Student: The target is a bacterial DUF3768 domain-containing protein: MSHDTDLIRSLNDDLRKHLIGGGAVMTPGVAALGQSFVERAVKTLAAFDDFHHANDPHQEHDMGVFEIDGHALMFKIDYYDKTLQYHSPDPANPKVTERVITLMLAEEY

The starting antibody Fv, with heavy (H:) and light (L:) chains each numbered sequentially, is: VH: QVQLVQSGAEVKKPGASVKVSCKASGYTFEDYFMHWVRQAPGQGLEWMGYIIPSLDFTKYNEKFKGKATMTSDTSASTAYMELSSLRSDDTAVYYCARLAHRPKDEDYWGQGTTVTVSS VL: DIVMTQSPSTLSASVGDRVTITCKASQSIRYKLAWYQQKPGKAPKLLISDASYLQSGVPSRFSGSGSGTEFTLTISSLQPDDFATYFCQQDLKSPFTFGQGTKLEIK

Here is the predicted structure of the unmutated complex.
Amino acid sequence: MSHDTDLIRSLNDDLRKHLIGGGAVMTPGVAALGQSFVERAVKTLAAFDDFHHANDPHQEHDMGVFEIDGHALMFKIDYYDKTLQYHSPDPANPKVTERVITLMLAEEY
Amino acid sequence: QVQLVQSGAEVKKPGASVKVSCKASGYTFEDYFMHWVRQAPGQGLEWMGYIIPSLDFTKYNEKFKGKATMTSDTSASTAYMELSSLRSDDTAVYYCARLAHRPKDEDYWGQGTTVTVSS
Amino acid sequence: DIVMTQSPSTLSASVGDRVTITCKASQSIRYKLAWYQQKPGKAPKLLISDASYLQSGVPSRFSGSGSGTEFTLTISSLQPDDFATYFCQQDLKSPFTFGQGTKLEIK
Repeated sequence: MSHDTDLIRSLNDDLRKHLIGGGAVMTPGVAALGQSFVERAVKTLAAFDDFHHANDPHQEHDMGVFEIDGHALMFKIDYYDKTLQYHSPDPANPKVTERVITLMLAEEY
Repeated sequence: QVQLVQSGAEVKKPGASVKVSCKASGYTFEDYFMHWVRQAPGQGLEWMGYIIPSLDFTKYNEKFKGKATMTSDTSASTAYMELSSLRSDDTAVYYCARLAHRPKDEDYWGQGTTVTVSS
Repeated sequence: DIVMTQSPSTLSASVGDRVTITCKASQSIRYKLAWYQQKPGKAPKLLISDASYLQSGVPSRFSGSGSGTEFTLTISSLQPDDFATYFCQQDLKSPFTFGQGTKLEIK
């Protein structure tokens, strides 16, 4: 496991748990389920720890799926360059990366 | 050594149904999306839908709603796709695939199952 | 649905040639584009993800570029193993649509 992987995972965990170090987006489908649902979804997202080799083979913690009230949800962290047009040239370096977490219904993916 | 092994070729008459299986090995089946893709003879690829086995959740391409039913059996590490009310234009190769969702992820495809519908 | 349009539909080339295949999306897909290679009777093989990320085991003569709505796959020096059909696919949102394909034939 590389030093860059540890840095990426730490940055992704900070964003997922605390919504810091990047942008956070929820989809219209999640928002439409109401404020109480959104609050529970954000808390579940922050507490998400179901990472293992089969679903997180690169150990970056950049994606996961879970369920609330029968709704399948997922989160995905993307590493953009500063223009939001291309993949980041170095996802371990926040100075060249716009890190964005998206919380969505699985059906919106 | 991820491997997806599909059931064998099928020849069916119009109006019949067929159930294609996709047995997964070499990874924890329920942790990954399983996609289905079809390819009619001499034609391109069409995404049909996916299943998330751990949530028993299915998303269908609207084109195939009512035609295809996707299910899974996590205890057998097997995904299934059933095609109903078969017509001649359902003749195609049907693939199951564990598609990459991240740039570093690898893709794994089944060998394909040929379904031929003829009168 | 996001429509993916490839050009050309068929490309004839010789071993050693540099070839470029273009894929256009009907709306922005940012960088969420994959390139696949398919040989007759075989399943598609993923070559490039996220427009430019080369998959493990794919020769470095393959490269991808682009963002937004226009993308290219380039093979810098064709080898005999490269004669196949190539598909692009957007993976921004479902349905995850494919381009119609580009058949690369030996001249």

Tutor: All structures and effects on binding here are computed predictions, presumably reasonable but not measured.

Student: What does L:D91S + L:L92A + L:S94R do?

Tutor: Computed binding goes down sharply. In CDR-L3, L:Ser94 hydrogen-bonds to the backbone of the target's Tyr109, while L:Asp91 and L:Leu92 have no stable contacts. A long arginine may not fit there, but the mutant cannot be placed reliably on the target, so the cause is uncertain.

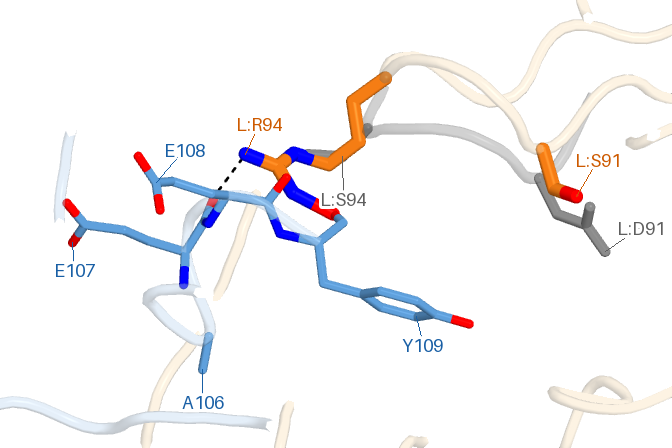
L:S94R and L:D91S near target Ala106 to Tyr109, with old side chains gray, new ones orange and target residues blue. Dashes in these pictures mark polar contacts in a single prediction; a bond that most other predictions lack is treated as absent in the text.

Student: How about H:I52F + H:K104S?

Tutor: Predicted binding is much weaker. H:Ile52 in CDR-H2 grazes target Val65 and Ala106, while H:Lys104 in CDR-H3 lies against target His58 and forms a salt bridge with Glu60. No trustworthy complex emerges. Crowding by phenylalanine and loss of the charge pair are both plausible causes.

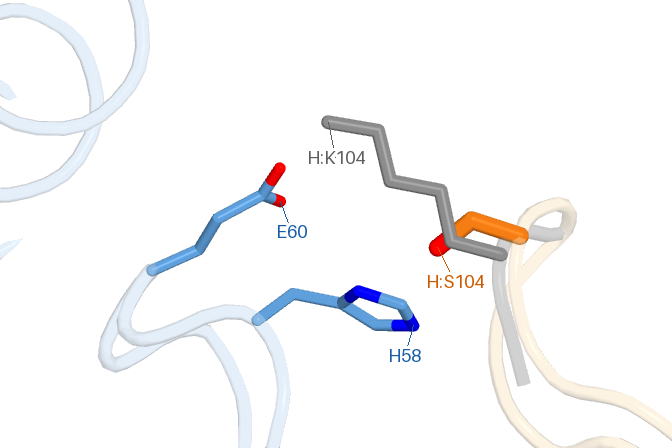
H:K104S beside target His58 and Glu60.

Student: And H:D31Q + H:L55I + H:F57V?

Tutor: The calculation strongly disfavors it. H:Asp31 in CDR-H1 hydrogen-bonds to target His52. In CDR-H2, H:Leu55 and H:Phe57 cover a largely nonpolar patch around target Val65, Ala72 and Ala106. Valine may be too short to replace the ring, but without a dependable structure that is a guess.

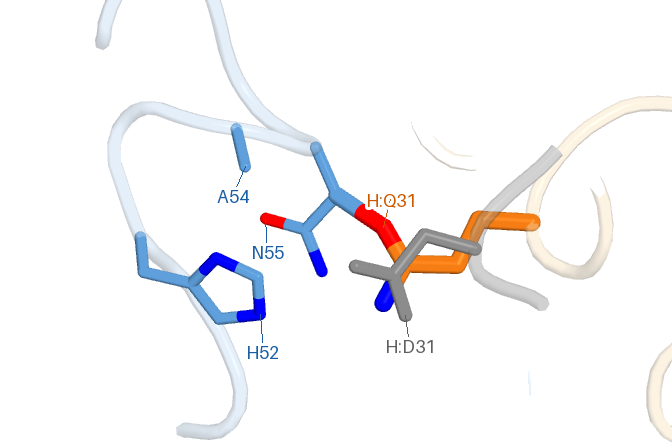
H:D31Q with target His52, Ala54 and Asn55.

Student: What happens with H:R102L?

Tutor: Predicted binding is about unchanged, so the starting design remains the running best. H:Arg102 in CDR-H3 forms a salt bridge with target Asp62 and a hydrogen bond to the Asn55 backbone. Leucine gives these up but still rests against target Asp62 and Met63, which suggests that packing matters more here than charge.

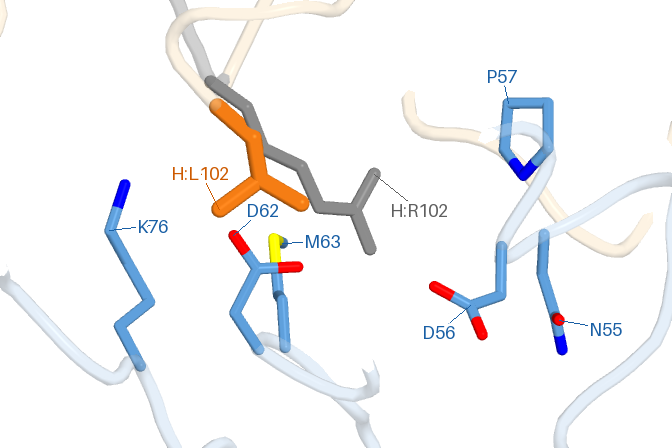
H:R102L among target Asn55, Asp62 and Met63.

Student: What about H:F57K?

Tutor: Predicted binding is greatly reduced. The H:Phe57 ring lies across target Ala72, Ala106 and Glu107, and with lysine no reliable binding arrangement is found. A flexible, charged chain apparently cannot replace that flat hydrophobic face, even with a glutamate nearby.

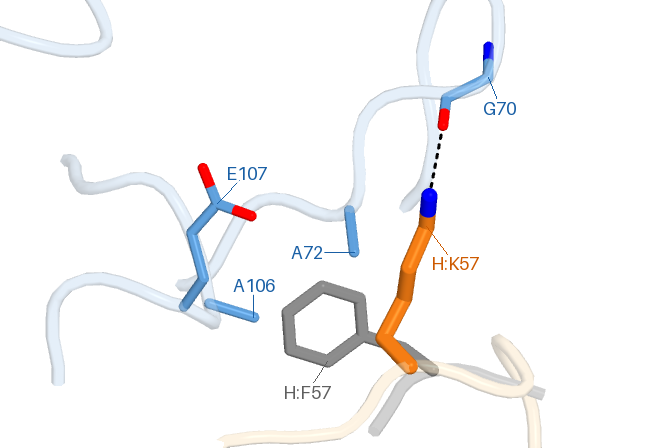
H:F57K near target Ala72, Ala106 and Glu107.

Student: How does L:K93Y + L:F96L fare?

Tutor: Computed binding goes down. In CDR-L3, L:Phe96 sits against target Tyr109 and L:Lys93 brushes it, whereas neither replacement holds a contact. The hydrogen bonds from L:Ser94 to that tyrosine also disappear. The lost ring is a likely cause, though the mutations are not separated.

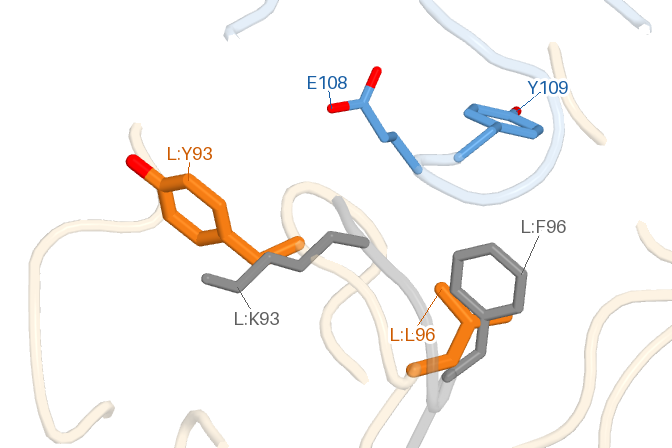
L:F96L and L:K93Y beside target Glu108 and Tyr109.

Student: What does H:D31Y do?

Tutor: Predicted binding is improved, and this mutant becomes the running best. Like aspartate, tyrosine hydrogen-bonds to target His52 and packs against His52, Ala54 and Asn55. Elsewhere, L:Tyr31 gains a hydrogen bond to the target's Tyr79 backbone, and L:Asp50 meets target His87. Perhaps a broad, neutral ring suits this acidic target better than a negative charge.

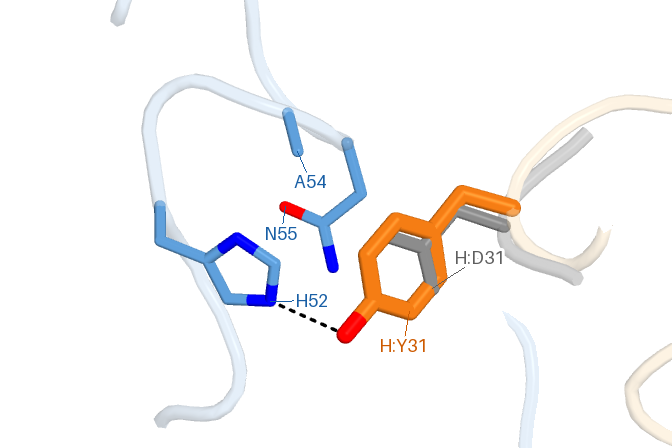
H:D31Y with target His52, Ala54 and Asn55.

Student: And H:Y31D + L:Y53T + L:S94T?

Tutor: Predicted binding is far weaker than for the running best. The restored H:Asp31 touches target Ala54 and Asn55 but now misses His52. L:Thr53, like the tyrosine before it, has no lasting contact, and L:Thr94 still hydrogen-bonds to target Tyr109. Undoing the previous gain probably contributes, but the contacts do not fully explain so large a drop.

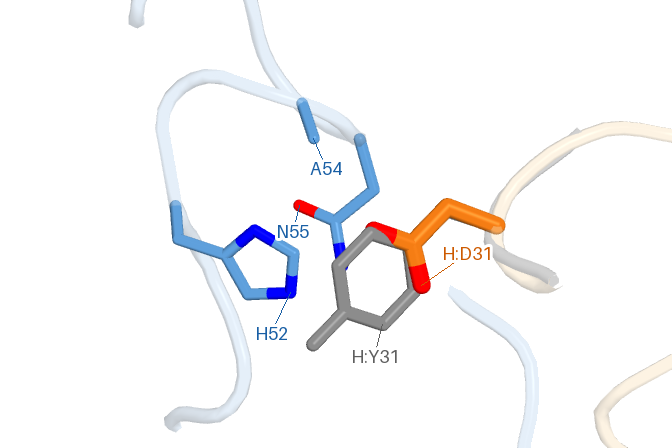
H:Y31D with target His52, Ala54 and Asn55.

Student: What about H:Y31G + H:R102S?

Tutor: Computed binding goes down steeply. Glycine only skims target His52 and Asn55, while serine hardly reaches target Asp62 and leaves Met63. H:Thr28 and H:Tyr32 pick up some packing nearby, but it seems too little to replace two large side chains.

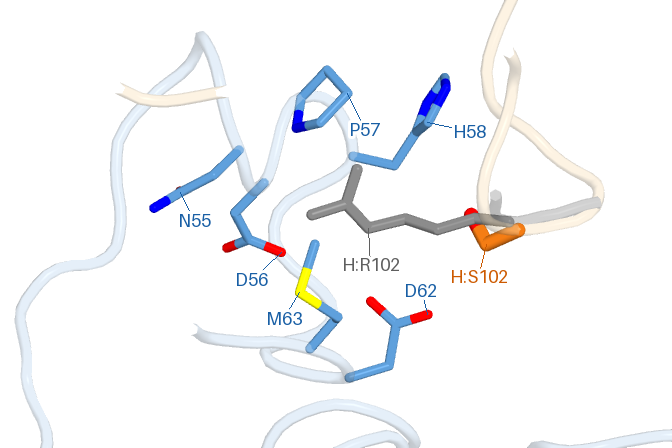
H:R102S near target Asn55, His58, Asp62 and Met63.

Student: How does H:P53I + L:L92I come out?

Tutor: It is favored by the calculation, and both mutations join H:D31Y in the running best. Neither position, in CDR-H2 and CDR-L3 respectively, holds a stable target contact before or after. The H:Lys104 backbone gains a hydrogen bond to target His58, while L:Tyr31 loses its bond to target Tyr79. That exchange does not explain the gain, which may come from loop shape.

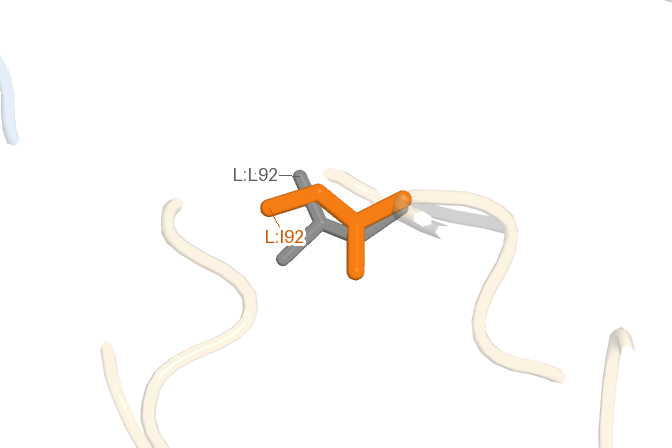
L:L92I, with no target residue near enough to be drawn.

Student: What happens with H:Y50L + H:L55D + L:K93I?

Tutor: Predicted binding is severely reduced, and the complex can no longer be modelled with confidence. Leucine lacks the hydroxyl with which H:Tyr50 in CDR-H2 can bond to the target's Ala106 backbone. Aspartate brings charge to where H:Leu55 meets target Val65, Phe66 and Ala72. Either could hurt, and replacing L:Lys93, which only brushes target Tyr109, may contribute too.

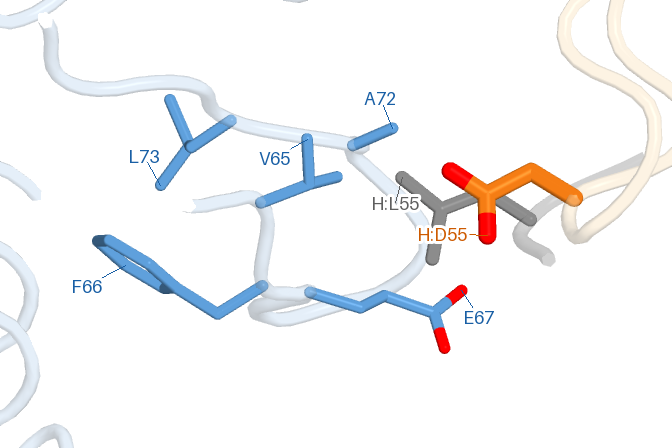
H:L55D beside target Val65, Phe66, Glu67 and Ala72.

Student: And H:R102K?

Tutor: Predicted binding is weaker. Lysine forms salt bridges with target Asp56 and Asp62, but loses arginine's contact with Met63 and its hydrogen bond to the Asn55 backbone. H:Asp105 also lets go of target His58. The leucine mutant lacks these hydrogen bonds too, at no evident cost, so packing against Met63 is the likelier difference.

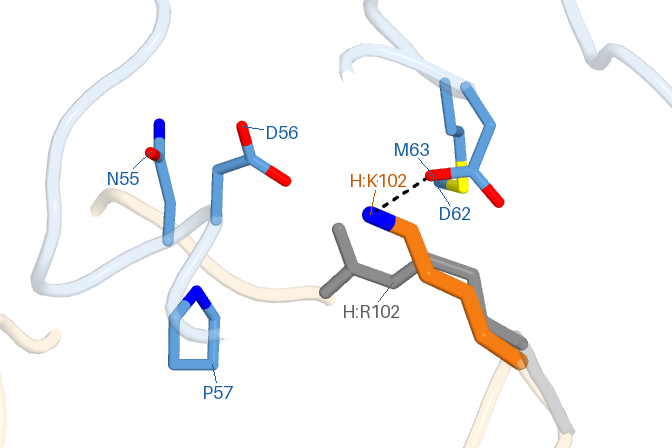
H:R102K among target Asn55, Asp56, Asp62 and Met63.

Student: What does H:E30D + H:M34L + H:P103S do?

Tutor: Computed binding goes up, and all three mutations enter the running best. H:Pro103 in CDR-H3 only grazes target His87, whereas serine hydrogen-bonds to it. The H:Asp105 backbone also gains a bond to target His58. The CDR-H1 positions have no stable target contacts before or after, so serine offers the most visible explanation, but its effect is not isolated.

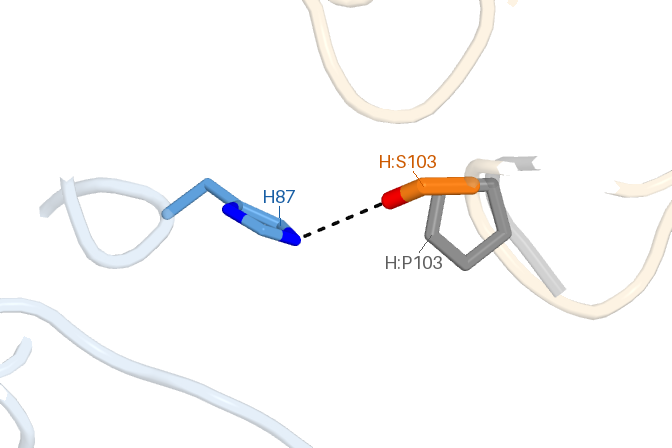
H:P103S beside target His87.

Student: How about H:S54F + H:K59R + H:R102S?

Tutor: This mutant is heavily disfavored by the calculation. H:Ser102 hydrogen-bonds to target Asp62 but loses the packing against Asp62 and Met63, and H:Asp105 releases target His58. In CDR-H2, H:Arg59 keeps lysine's contacts with target Glu107, while H:Phe54 loses serine's faint touch on target Val65. This fits a need for bulk at H:102, though the other mutations may share the blame.

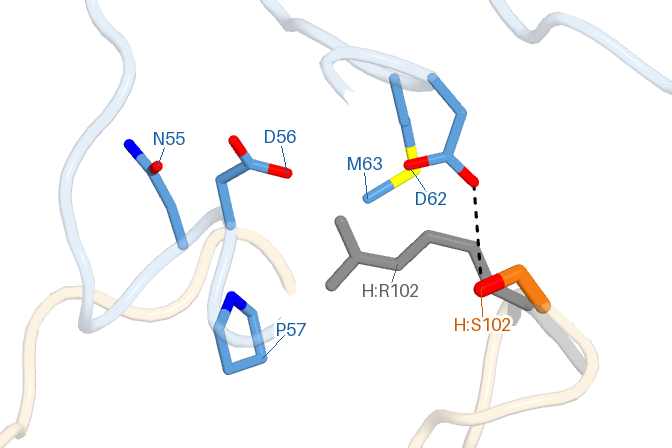
H:R102S near target Asn55, Asp62 and Met63.

Student: What about H:F57Y + H:S103G?

Tutor: Predicted binding is essentially unchanged, and the running best stays. Tyrosine preserves the ring's packing and adds a hydrogen bond to the target's Glu107 backbone. Glycine gives up the bond to target His87, and H:Asp105 loses its hold on target His58. A gain and a loss may cancel, or both may be small.

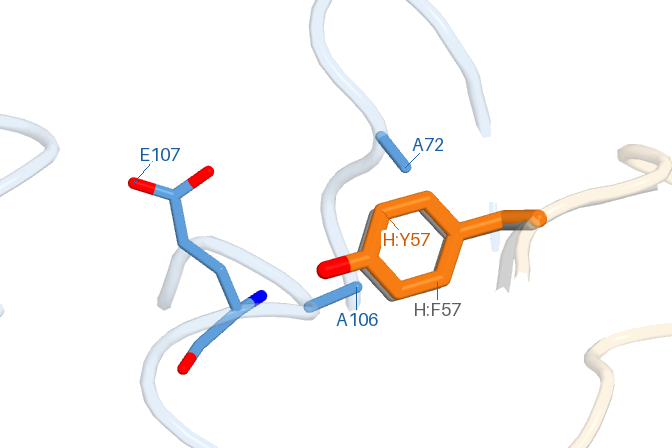
H:F57Y with target Ala72, Ala106 and Glu107.

Student: How does H:L55N + L:D91L + L:I92W fare?

Tutor: Computed binding stays about level, so these are not carried forward. Asparagine only skims target Val65 and Ala72, where leucine packs. L:Leu91 brushes target Tyr109 as aspartate does, and L:Trp92 extends that light touch to target Asp78 and Tyr80. H:Leu55 thus looks replaceable, unless the light-chain mutations compensate.

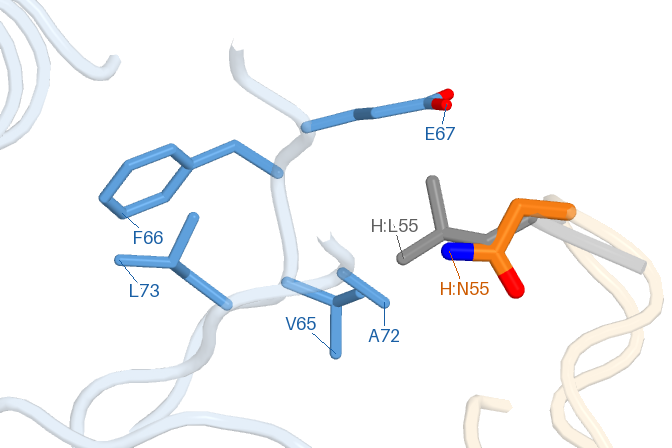
H:L55N beside target Val65, Phe66 and Ala72.

Student: And H:H101I + L:S94V?

Tutor: Predicted binding is much reduced. H:His101 in CDR-H3 hydrogen-bonds to target Tyr109 and, through its backbone, to Lys76. Isoleucine merely packs against target Met63 and Lys76. Valine touches Tyr109 without serine's hydrogen bonds, and H:Lys59 loses its bond to target Glu107. Stripping polar partners from the target's terminal tyrosine probably accounts for much of the loss.

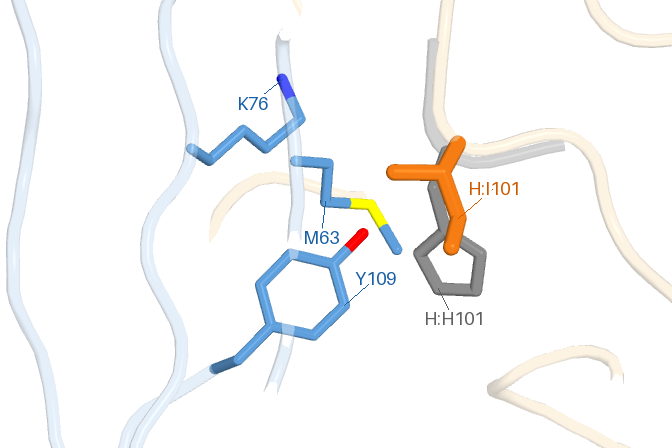
H:H101I among target Met63, Lys76 and Tyr109.

Student: What does L:S94I do?

Tutor: Computed binding goes down. Isoleucine keeps the backbone-to-backbone bond with target Tyr109 and packs against Glu107 and Tyr109, but it has no hydroxyl to make serine's side-chain bond. H:Lys59 again loses its bond to the target's Glu107 backbone. The added packing apparently does not repay those losses.

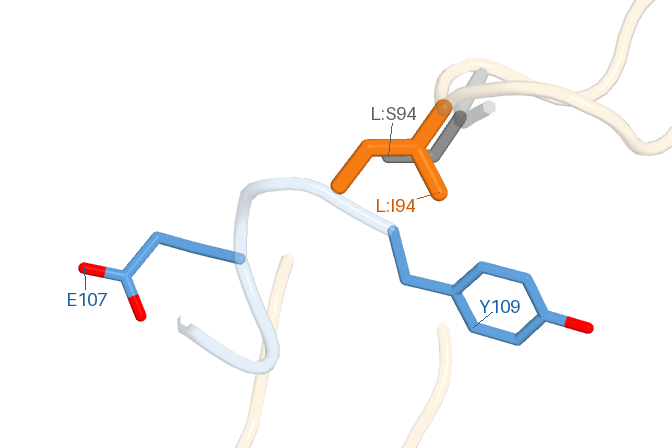
L:S94I beside target Glu107 and Tyr109.

Student: Which design is best overall?

Tutor: The one carrying H:E30D + H:D31Y + H:M34L + H:P53I + H:P103S + L:L92I. Its predicted binding is far stronger than the starting design's, and its interface is modelled with confidence. Its sequence is: VH: QVQLVQSGAEVKKPGASVKVSCKASGYTFDYYFLHWVRQAPGQGLEWMGYIIISLDFTKYNEKFKGKATMTSDTSASTAYMELSSLRSDDTAVYYCARLAHRSKDEDYWGQGTTVTVSS VL: DIVMTQSPSTLSASVGDRVTITCKASQSIRYKLAWYQQKPGKAPKLLISDASYLQSGVPSRFSGSGSGTEFTLTISSLQPDDFATYFCQQDIKSPFTFGQGTKLEIK

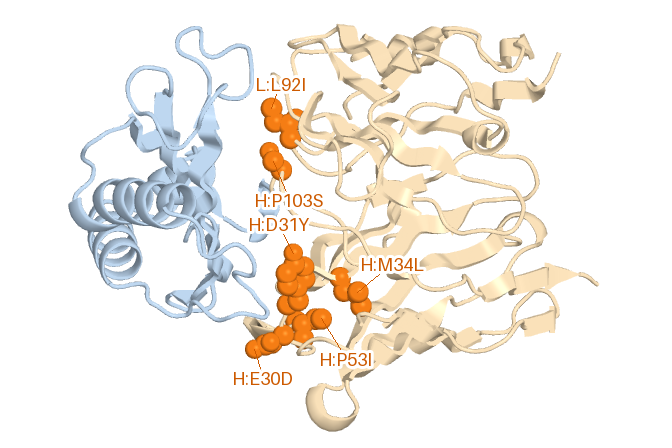
The whole final complex, with the target pale blue, the binder pale orange and side chains that differ from the start as orange spheres.

Student: So what does this target want from a binder?

Tutor: The predictions favor surrounding the target's Tyr109 with rings and hydrogen-bond partners: H:Phe33, H:Tyr50, H:His101, L:Phe96 and a small hydroxyl side chain at L:94. Of these, only L:Ser94 is probed by a single mutation.

They also favor an aromatic ring at H:57 over target Ala72 and Ala106, and tyrosine over aspartate at H:31 near target Asn55. At H:102 they prefer a side chain that packs against target Met63, as arginine and leucine do. H:Ser103 bonding to target His87 and H:Lys104 pairing with target Glu60 look useful, though that evidence comes from combined mutations. L:Tyr31 and L:Lys32 complete the interface near target Tyr80 and Asp78 but are never varied.

The calculation disfavors lysine at H:57 or H:102, even with acidic target residues nearby, and a branched hydrophobic side chain at L:94. Combinations that shrink H:102 to serine also fare poorly.